Antibody substitutions against a Sphingomonas STAS/SEC14 domain-containing protein

A methionine on a helix near the end of the target chain was the most distinctive residue of this site, lying among leucines and a proline, with a glutamate-bearing loop nearby. The target was a STAS/SEC14 domain-containing protein from Sphingomonas chungangi, and the binder was an antibody Fv. All the structures and effects on binding described here were computed, and none was measured.

Target sequence: MIERVWDEETGIIYVSGLGEWTQADVDDHYSALRRMIGDLRREGKPIRVLSDISQATRQGYAREEHILTQMRRTFRAGDRVAMVTAGASDKAYVRSIVTGLDIAVFASKLPAEMWLLLDEVGAPPPSP

Starting Fv: VH: QVQLVQSGAELKKPGSSVKVSCKASGYNLEYIIFNWVKQAPGQGLEWIGRISRLNDKTHYNQDFKDKATLTVDKSTNTAYMELSSLRSEDTAVYYCARELAHVLYDWGQGTLVTVSS VL: DIQMTQSPSTLSASVGDRVTITCKASENVSEYLSWYQQKPGKAPKLLIYGISYLLTGVPSRFSGSGSGTDFTLTISSLQPDDFATYYCGQSKKDPITFGQGTKVEVK

In silico complex, binder last:
């Protein structure tokens, strides 16, 4: 299951991905996300996404490649996208998958939120 | 960069009220969340509450709910804290701070409020 | 309310000393633990958030560690600029609460 909520108070789109996803789950999510992003761009708002996948299972190669294709269709230069994993092991796995995309990967929510909210564009993710 | 500039020191009599201001400057101020913190002389830090510039939503420390009132003027990006029914125990430096990701990231210079008869 | 207990209350140290300040929360605060430095007549200054993340411009001699309820601020080699009062603070639950402070002073 994948859900998305725009938090007006912070200007962050929160995405929550739980468990294993079908192709329809992924397609429905990215269709809805692109509509939400389109609305925000028309309002002149920056795009900041926190994708919490800390409770997702590993999806497998074919699903992961499809997700990467959807990410490339959705995000543009200047967007800030953070992915949050369950811990250091999952962080390394997810980092290896999204290599080549402008996506920051974190092992917890707090540093991801801080990175999304800081004024400096393109700042590298903090490392403990 | 965001900077927070507070109003000047206040000398007040018991039973009166005071309104302290905190003006934010910089860019990306639309989503600013102002927090207020009390520091009595020689004492530690005590959280009063916060207010969102965007929607005026407030959250108060229960200990200050009947003492402090938080407001914001969106046109000037200025937060206000009003302390009512002042007593000697309200003598303190009051700080505003900008919250980012639940962290008090930037701090104003503080406003000394002195309550004496 | 989450109680934050800081120790020691006062610490006498010399330049070059390793300084350790501890902070204990009455319940799990997860990663929502920050450290602040305050000098006399000045506002608090954020040093560390999320247990261990140093702000840009904070010297690398500062470090934070711990988990859950038990946290430590370490200054590996104390410098003259580091004589100050240090506070831990939790922001997992309202009200935000702080330790009582640790004054690091000249021995």

HC and LC mark residues of the antibody's heavy and light chains, each numbered sequentially, and residues without either label belong to the target. In the starting model, the methionine, Met114, was surrounded by HC Leu100, Ala101, Val103 and Tyr105 from CDR-H3 and by LC Tyr49. The light chain also covered Leu110 and Pro111, while CDR-H1 and CDR-H2 faced the loop running from Glu8 to Thr10. Each mutant was made from, and compared with, the parent sequence, meaning the best design up to that point.

1. Lysine in place of HC Leu54 was predicted to stabilize the complex. The leucine, in CDR-H2, had packed against the target's Glu8, whereas the lysine lay near Lys45, a charge of the same sign. Those contacts did not account for the gain, although a positive side chain may have suited the acidic neighbourhood of Glu8 and Glu9 better than a hydrocarbon did. This mutant became the parent sequence.

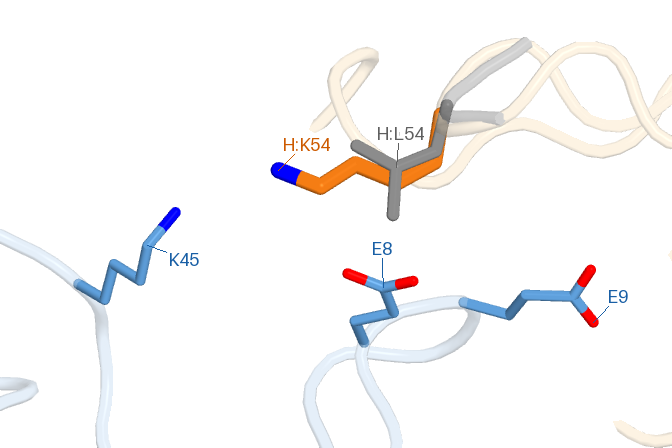
Lysine in place of HC Leu54 near Glu8, Glu9 and Lys45, with the old side chain in gray, the new one in orange and the target's residues in blue. The close-ups each come from a single predicted structure, whose polar contacts are dashed; the text counts only contacts that most of the models share.

2. With arginine in place of HC Tyr31 and alanine in place of LC Gly50, the mutant was superior by the score. The tyrosine had lain along the target from Glu8 to Gly11. Arginine kept most of that packing and hydrogen-bonded to the Glu8 backbone, though it also came near Lys45. In CDR-L2, the alanine's methyl group settled against Leu110, which glycine had only grazed. HC Lys54 now moved clear of Lys45 to pack and form a salt bridge with Glu8, while HC Glu30 lost its salt bridge to Lys45 and HC Asn55 its packing on Glu9. Better charge pairing and a snugger nonpolar fit were both plausible causes, and both substitutions were carried forward.

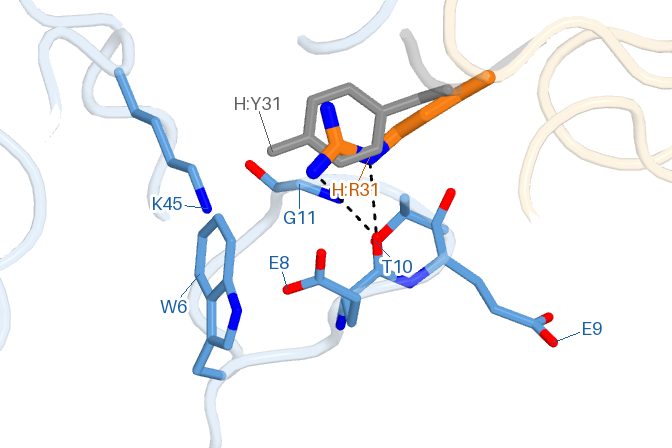
Arginine in place of HC Tyr31, with the target's Trp6, Glu8, Glu9, Thr10, Gly11 and Lys45.

3. Asparagine in place of LC Tyr32 left the score essentially unchanged. Both side chains rested against Leu110 from CDR-L1, so the contact apparently did not require an aromatic ring. The parent sequence kept its tyrosine.

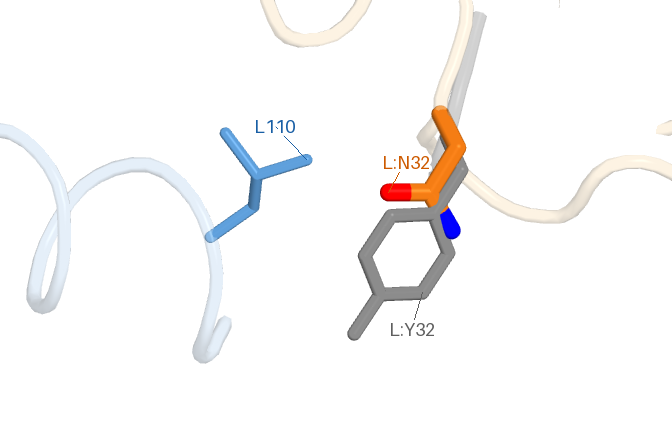
Asparagine in place of LC Tyr32, beside the target's Leu110.

4. Isoleucine in place of HC Leu100, together with tryptophan in place of HC Ala101, was expected to hurt badly. In the parent sequence, the leucine lay on Met114 and the alanine fitted against Glu113 and Met114. The mutant could not be placed reliably on the target, so there were no new contacts to read. An indole may have been too large for the alanine's space, and isoleucine's branch near the backbone may have fitted poorly, but the two effects could not be separated. Neither substitution was kept.

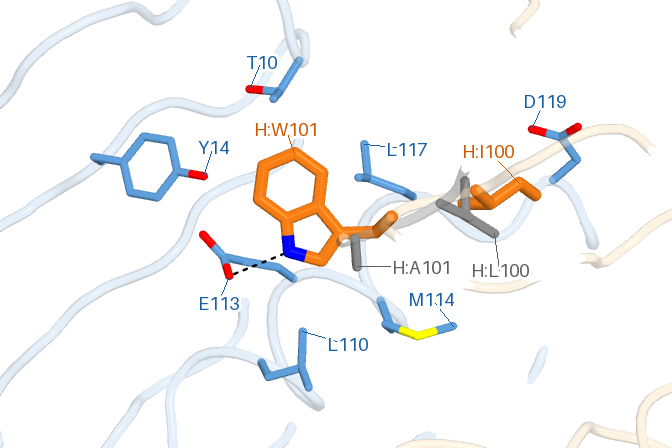
Isoleucine in place of HC Leu100 and tryptophan in place of HC Ala101, with target residues including Leu110, Glu113, Met114 and Leu117.

5. Methionine in place of HC Val103 and aspartate in place of LC Tyr53 were together predicted to destabilize the complex greatly. The valine had touched both Leu110 and Met114, but the methionine reached only Met114. The tyrosine had spread across Pro111 and the target's tail at Pro126, Ser127 and Pro128, and aspartate retained only Pro111. Aromatic rings stack well on prolines, which a short carboxylate cannot do. Each substitution thus gave up packing, and a new contact between LC Ala50 and Pro111 evidently did not compensate. The parent sequence stood.

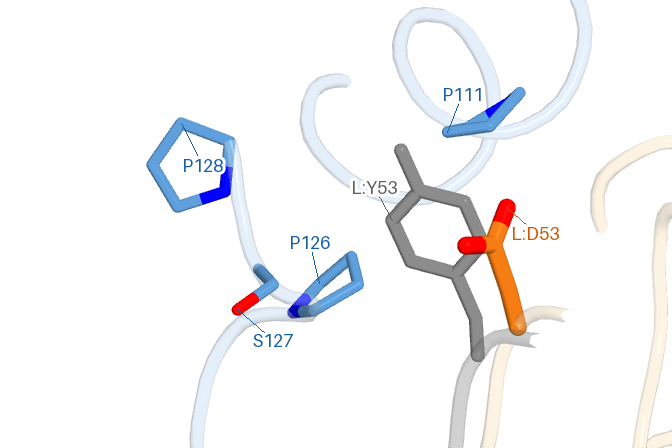
Aspartate in place of LC Tyr53, with the target's Pro111, Pro126, Ser127 and Pro128.

6. The mutant carrying tryptophan in place of HC Val103 and isoleucine in place of LC Tyr49 was far inferior by the score. Both original residues had bordered Met114, the valine also meeting Leu110 and the framework tyrosine meeting Pro111. No dependable binding arrangement emerged for the mutant. Both replacements were hydrophobic, which suggested that shape mattered here as well as nonpolar character, though either might have done the damage. The pair was dropped.

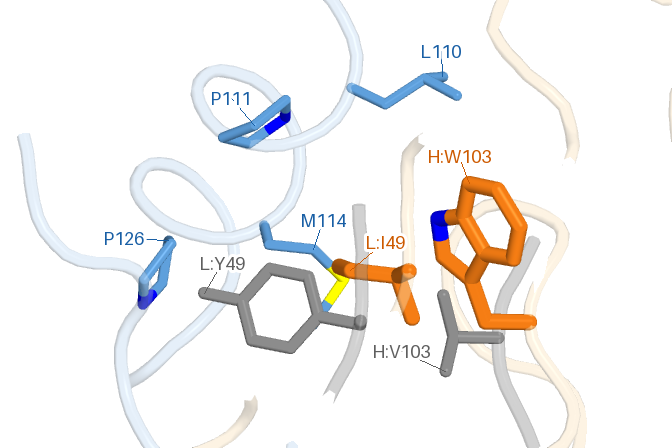
Tryptophan in place of HC Val103 and isoleucine in place of LC Tyr49, around the target's Leu110, Pro111, Met114 and Pro126.

7. Asparagine in place of HC His102 was expected neither to help nor to hurt. The histidine had only brushed Glu113, and the asparagine made no lasting contact with the target. Despite lying between CDR-H3 residues that packed on the helix, this side chain seemed to contribute little. The parent sequence was unchanged.

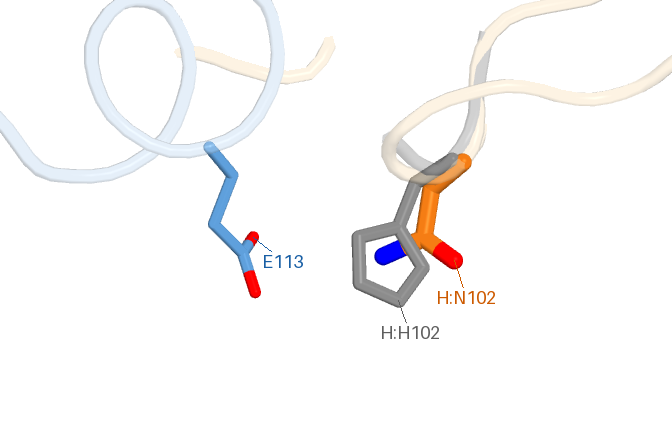
Asparagine in place of HC His102, near the target's Glu113.

8. A large destabilization was predicted for phenylalanine in place of HC Leu100 combined with serine in place of LC Tyr49. The leucine had packed on Met114, and the tyrosine on Met114 and Pro111, but the mutant's position on the target was too uncertain to interpret. Serine could have left a gap where the ring had been, while phenylalanine could have crowded the leucine's place. With the blame unresolved, both were discarded.

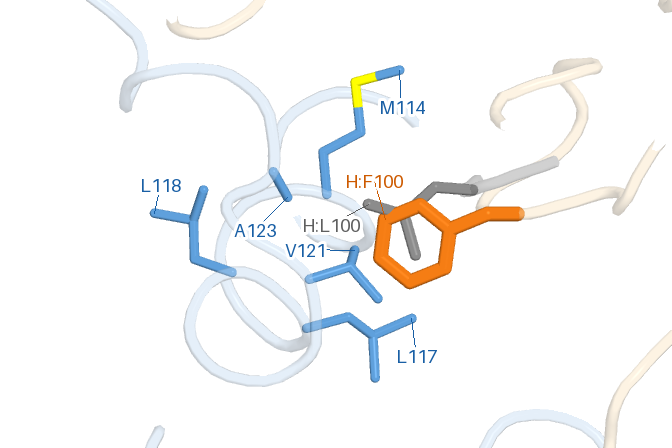
Phenylalanine in place of HC Leu100, with the target's Met114, Leu117, Leu118, Val121 and Ala123.

9. Glutamine in place of HC Arg31, leucine in place of HC Ala101 and serine in place of LC Glu31 gave a mutant that was much inferior by the score. The arginine had held the Glu8 loop, and the alanine had sat against Glu113 and Met114. The glutamate had packed on Leu110 and hydrogen-bonded to Ser108 and to the backbone of Lys109 and Leu110. The mutant yielded no trustworthy model of the complex. Separate parts of the interface had been altered at once, so no single cause could be assigned, and none of the substitutions was retained.

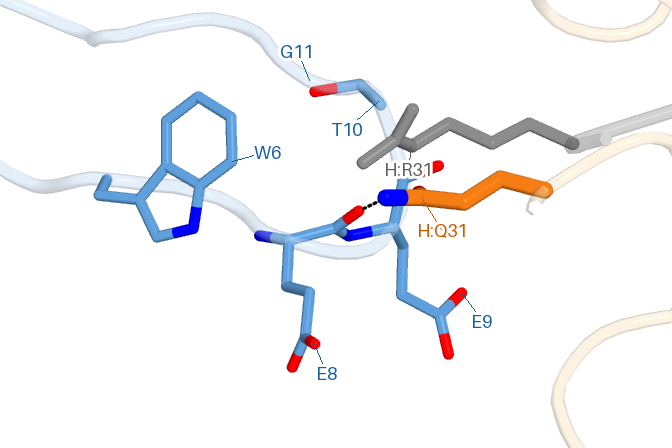
Glutamine in place of HC Arg31, with the target's Trp6, Glu8, Glu9, Thr10 and Gly11.

10. On its own, asparagine in place of HC Leu100 was expected to hurt severely. The leucine's contact with Met114 disappeared, and the antibody shifted so that the asparagine lay on Leu118. HC Ala101 picked up Leu117 and Leu118, and HC Tyr27 hydrogen-bonded to the Asp119 backbone, but HC Arg31 lost its hold on Glu8, Glu9 and Thr10. A polar amide was probably a poor partner for this nonpolar helix face. Taken with the isoleucine and phenylalanine mutants, though those had other substitutions too, the result suggested that leucine's shape and chemistry helped to seat the whole Fv. The leucine stayed.

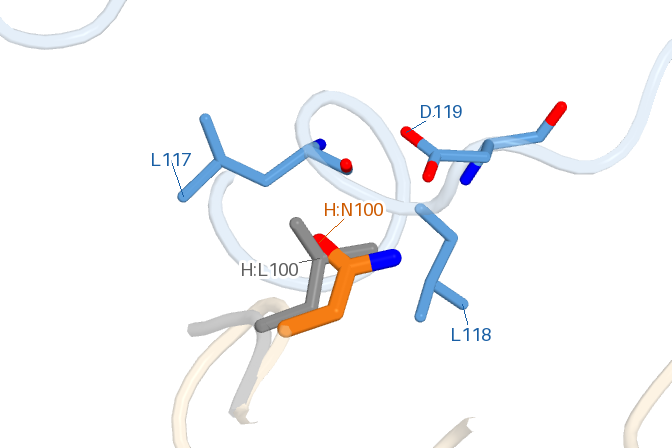
Asparagine in place of HC Leu100 near the target's Leu117, Leu118 and Asp119, with the old binder laid onto the new pose.

11. Phenylalanine in place of LC Glu31 was predicted to destabilize the complex substantially. The ring packed on Ser108, Leu110 and Pro111, but could not reproduce the glutamate's hydrogen bonds. The antibody again shifted, bringing HC Leu100 and Ala101 onto Leu118 and taking HC Arg31 away from Glu8, Glu9 and Thr10. Lys109 and Leu110 lay at the start of the helix, where backbone NH groups lack partners and a carboxylate makes a good cap. Losing that cap was the likely cause, and may also have contributed to the result with serine here. The glutamate was retained.

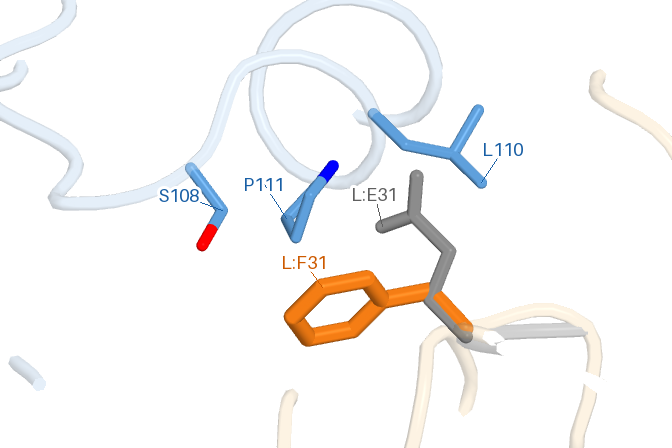
Phenylalanine in place of LC Glu31 near the target's Ser108, Leu110 and Pro111, with the old binder laid onto the new pose.

12. By the score, arginine in place of LC Tyr49 was greatly inferior. The tyrosine had covered Pro111 and Met114, whereas the arginine mutant found no convincing placement. This substitution isolated the position and showed that a framework residue could matter greatly to the prediction. A broad, uncharged ring seemed the best match for this surface, a reading consistent with the earlier isoleucine and serine mutants. The parent sequence stood.

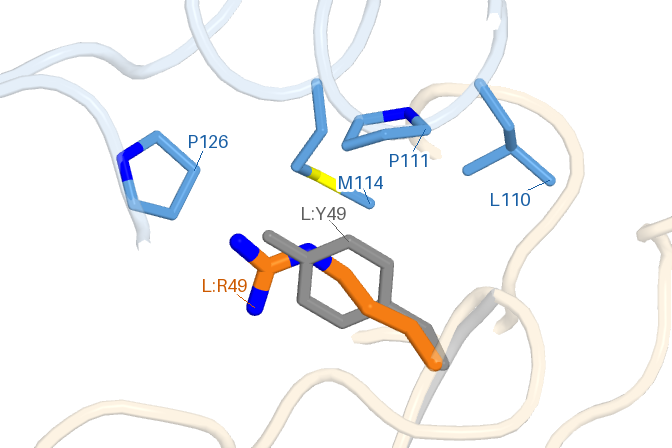
Arginine in place of LC Tyr49 near the target's Leu110, Pro111, Met114 and Pro126, with the mutant laid onto the earlier design's pose.

13. Arginine in place of HC Tyr27, isoleucine in place of HC Asn55 and lysine in place of HC His102 were collectively expected to help. The tyrosine and histidine had made only glancing contact with Asp119 and Glu113, respectively, and neither replacement engaged the target consistently. Isoleucine exchanged the asparagine's hydrogen bond to Glu9 for packing along Glu8 and Glu9, whose methylene groups offer some nonpolar surface. Glu9 also gained a hydrogen bond from HC Ser52, along with packing from that serine and HC Ile33. The visible gains clustered around position 55, but the added positive charges might have acted at longer range, so the credit remained with the set. All three entered the parent sequence.

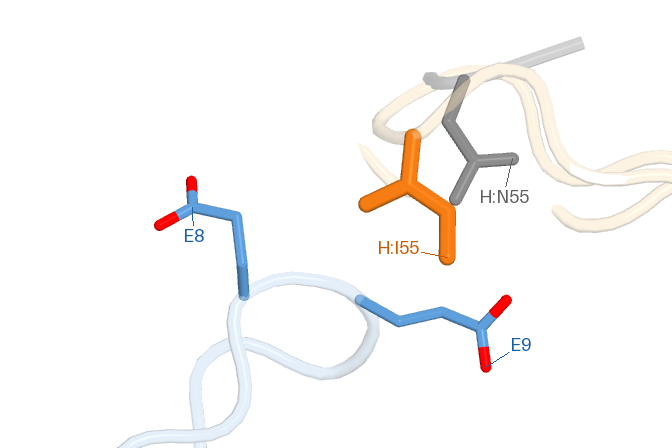
Isoleucine in place of HC Asn55, with the target's Glu8 and Glu9.

14. Little change in stability was predicted for aspartate in place of HC Asn28. The asparagine, in CDR-H1, had packed against Asp119, and the substitution set one negative charge near another. The expected repulsion did not show in the outcome, perhaps because this edge of the interface was open to solvent. The substitution was not adopted.

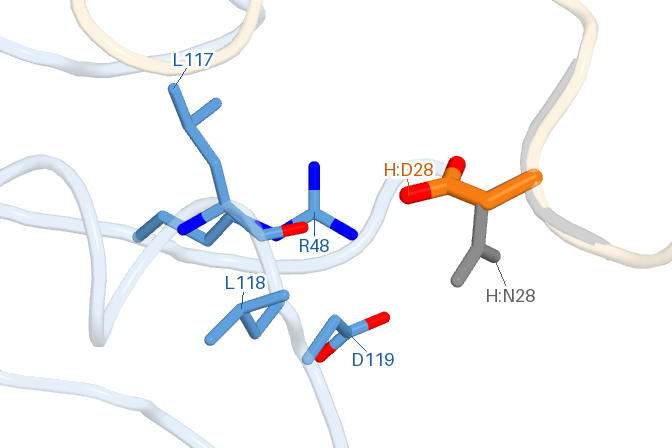
Aspartate in place of HC Asn28, with the target's Arg48, Leu117, Leu118 and Asp119.

15. Serine in place of both HC Asn28 and HC Tyr105 was inferior by the score. HC Ser28 turned the packing on Asp119 into a hydrogen bond, while HC Ser105 fell out of contact, leaving Met114 and Leu118 without the tyrosine's cover. Since position 28 had tolerated aspartate, the missing ring was the likelier cause, although it was not tested alone. Neither serine was kept.

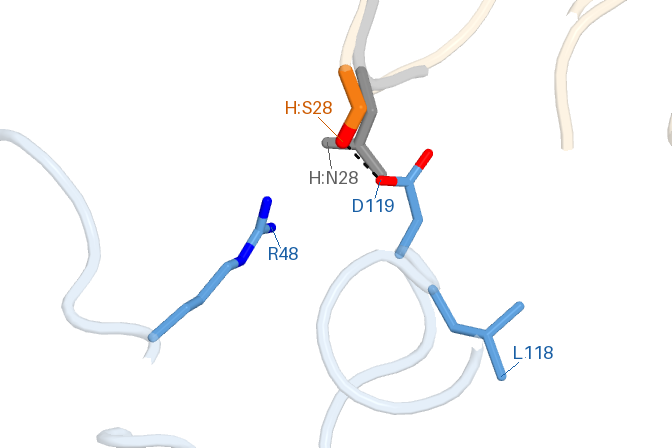
Serine in place of HC Asn28, with the target's Arg48, Leu118 and Asp119.

16. Threonine in place of LC Tyr32 was about level with the parent sequence by the score. It packed on Leu110 as the tyrosine had, although HC Val103 lost touch with that leucine. As with asparagine, a smaller polar residue appeared sufficient here but offered no advantage, and the tyrosine remained.

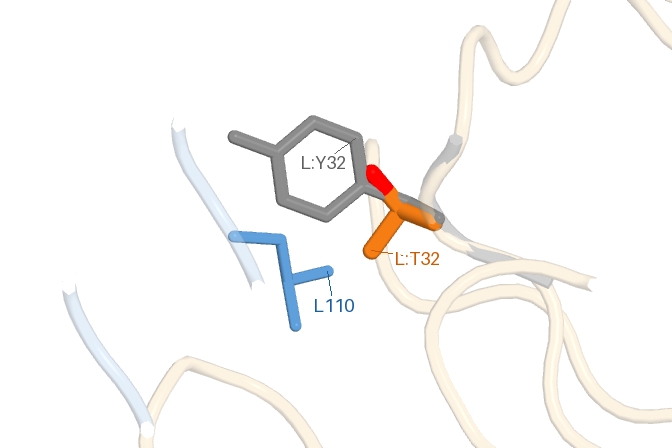
Threonine in place of LC Tyr32, beside the target's Leu110.

The best design was mutant 13, which was far superior to the starting Fv by the score and had a confidently predicted interface. It differed from the start by HC Arg27, Arg31, Lys54, Ile55 and Lys102, and by LC Ala50.

Final Fv: VH: QVQLVQSGAELKKPGSSVKVSCKASGRNLERIIFNWVKQAPGQGLEWIGRISRKIDKTHYNQDFKDKATLTVDKSTNTAYMELSSLRSEDTAVYYCARELAKVLYDWGQGTLVTVSS VL: DIQMTQSPSTLSASVGDRVTITCKASENVSEYLSWYQQKPGKAPKLLIYAISYLLTGVPSRFSGSGSGTDFTLTISSLQPDDFATYYCGQSKKDPITFGQGTKVEVK

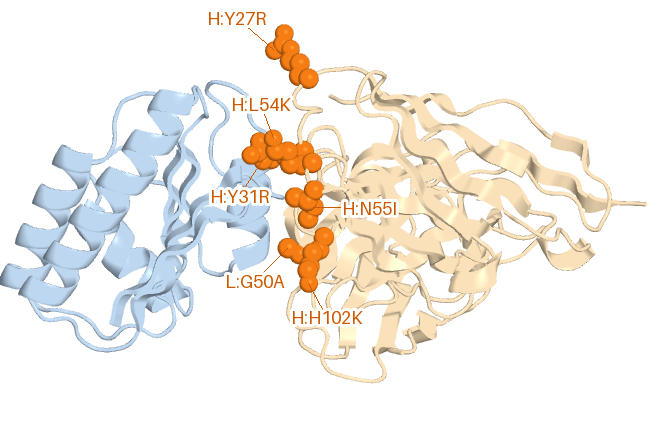
The whole final complex, with the target in pale blue, the binder in pale orange and the side chains that differ from the start as orange spheres.

Overall, the predictions favored a close nonpolar fit around the target's Met114 and Leu110, with a carboxylate at the start of their helix. The clearest preferences, from single substitutions, were for leucine at HC 100, the tyrosine ring at LC 49 and glutamate at LC 31. Combined substitutions suggested, less firmly, keeping HC Ala101 and Val103 compact, HC Tyr105 over Met114 and Leu118, and LC Tyr53 against the prolines.

At the acidic loop, the predictions favored long positive side chains at HC 31 and 54, both salt-bridged to Glu8 in the final model, with HC Ile55 packed alongside and HC Ser52 bonded to Glu9. HC 28, HC 102 and LC 32 appeared tolerant of the substitutions tried. The changes to avoid were those that crowded the helix face, put polar or charged groups on its nonpolar surface, removed its aromatic cover or gave up the capping hydrogen bonds.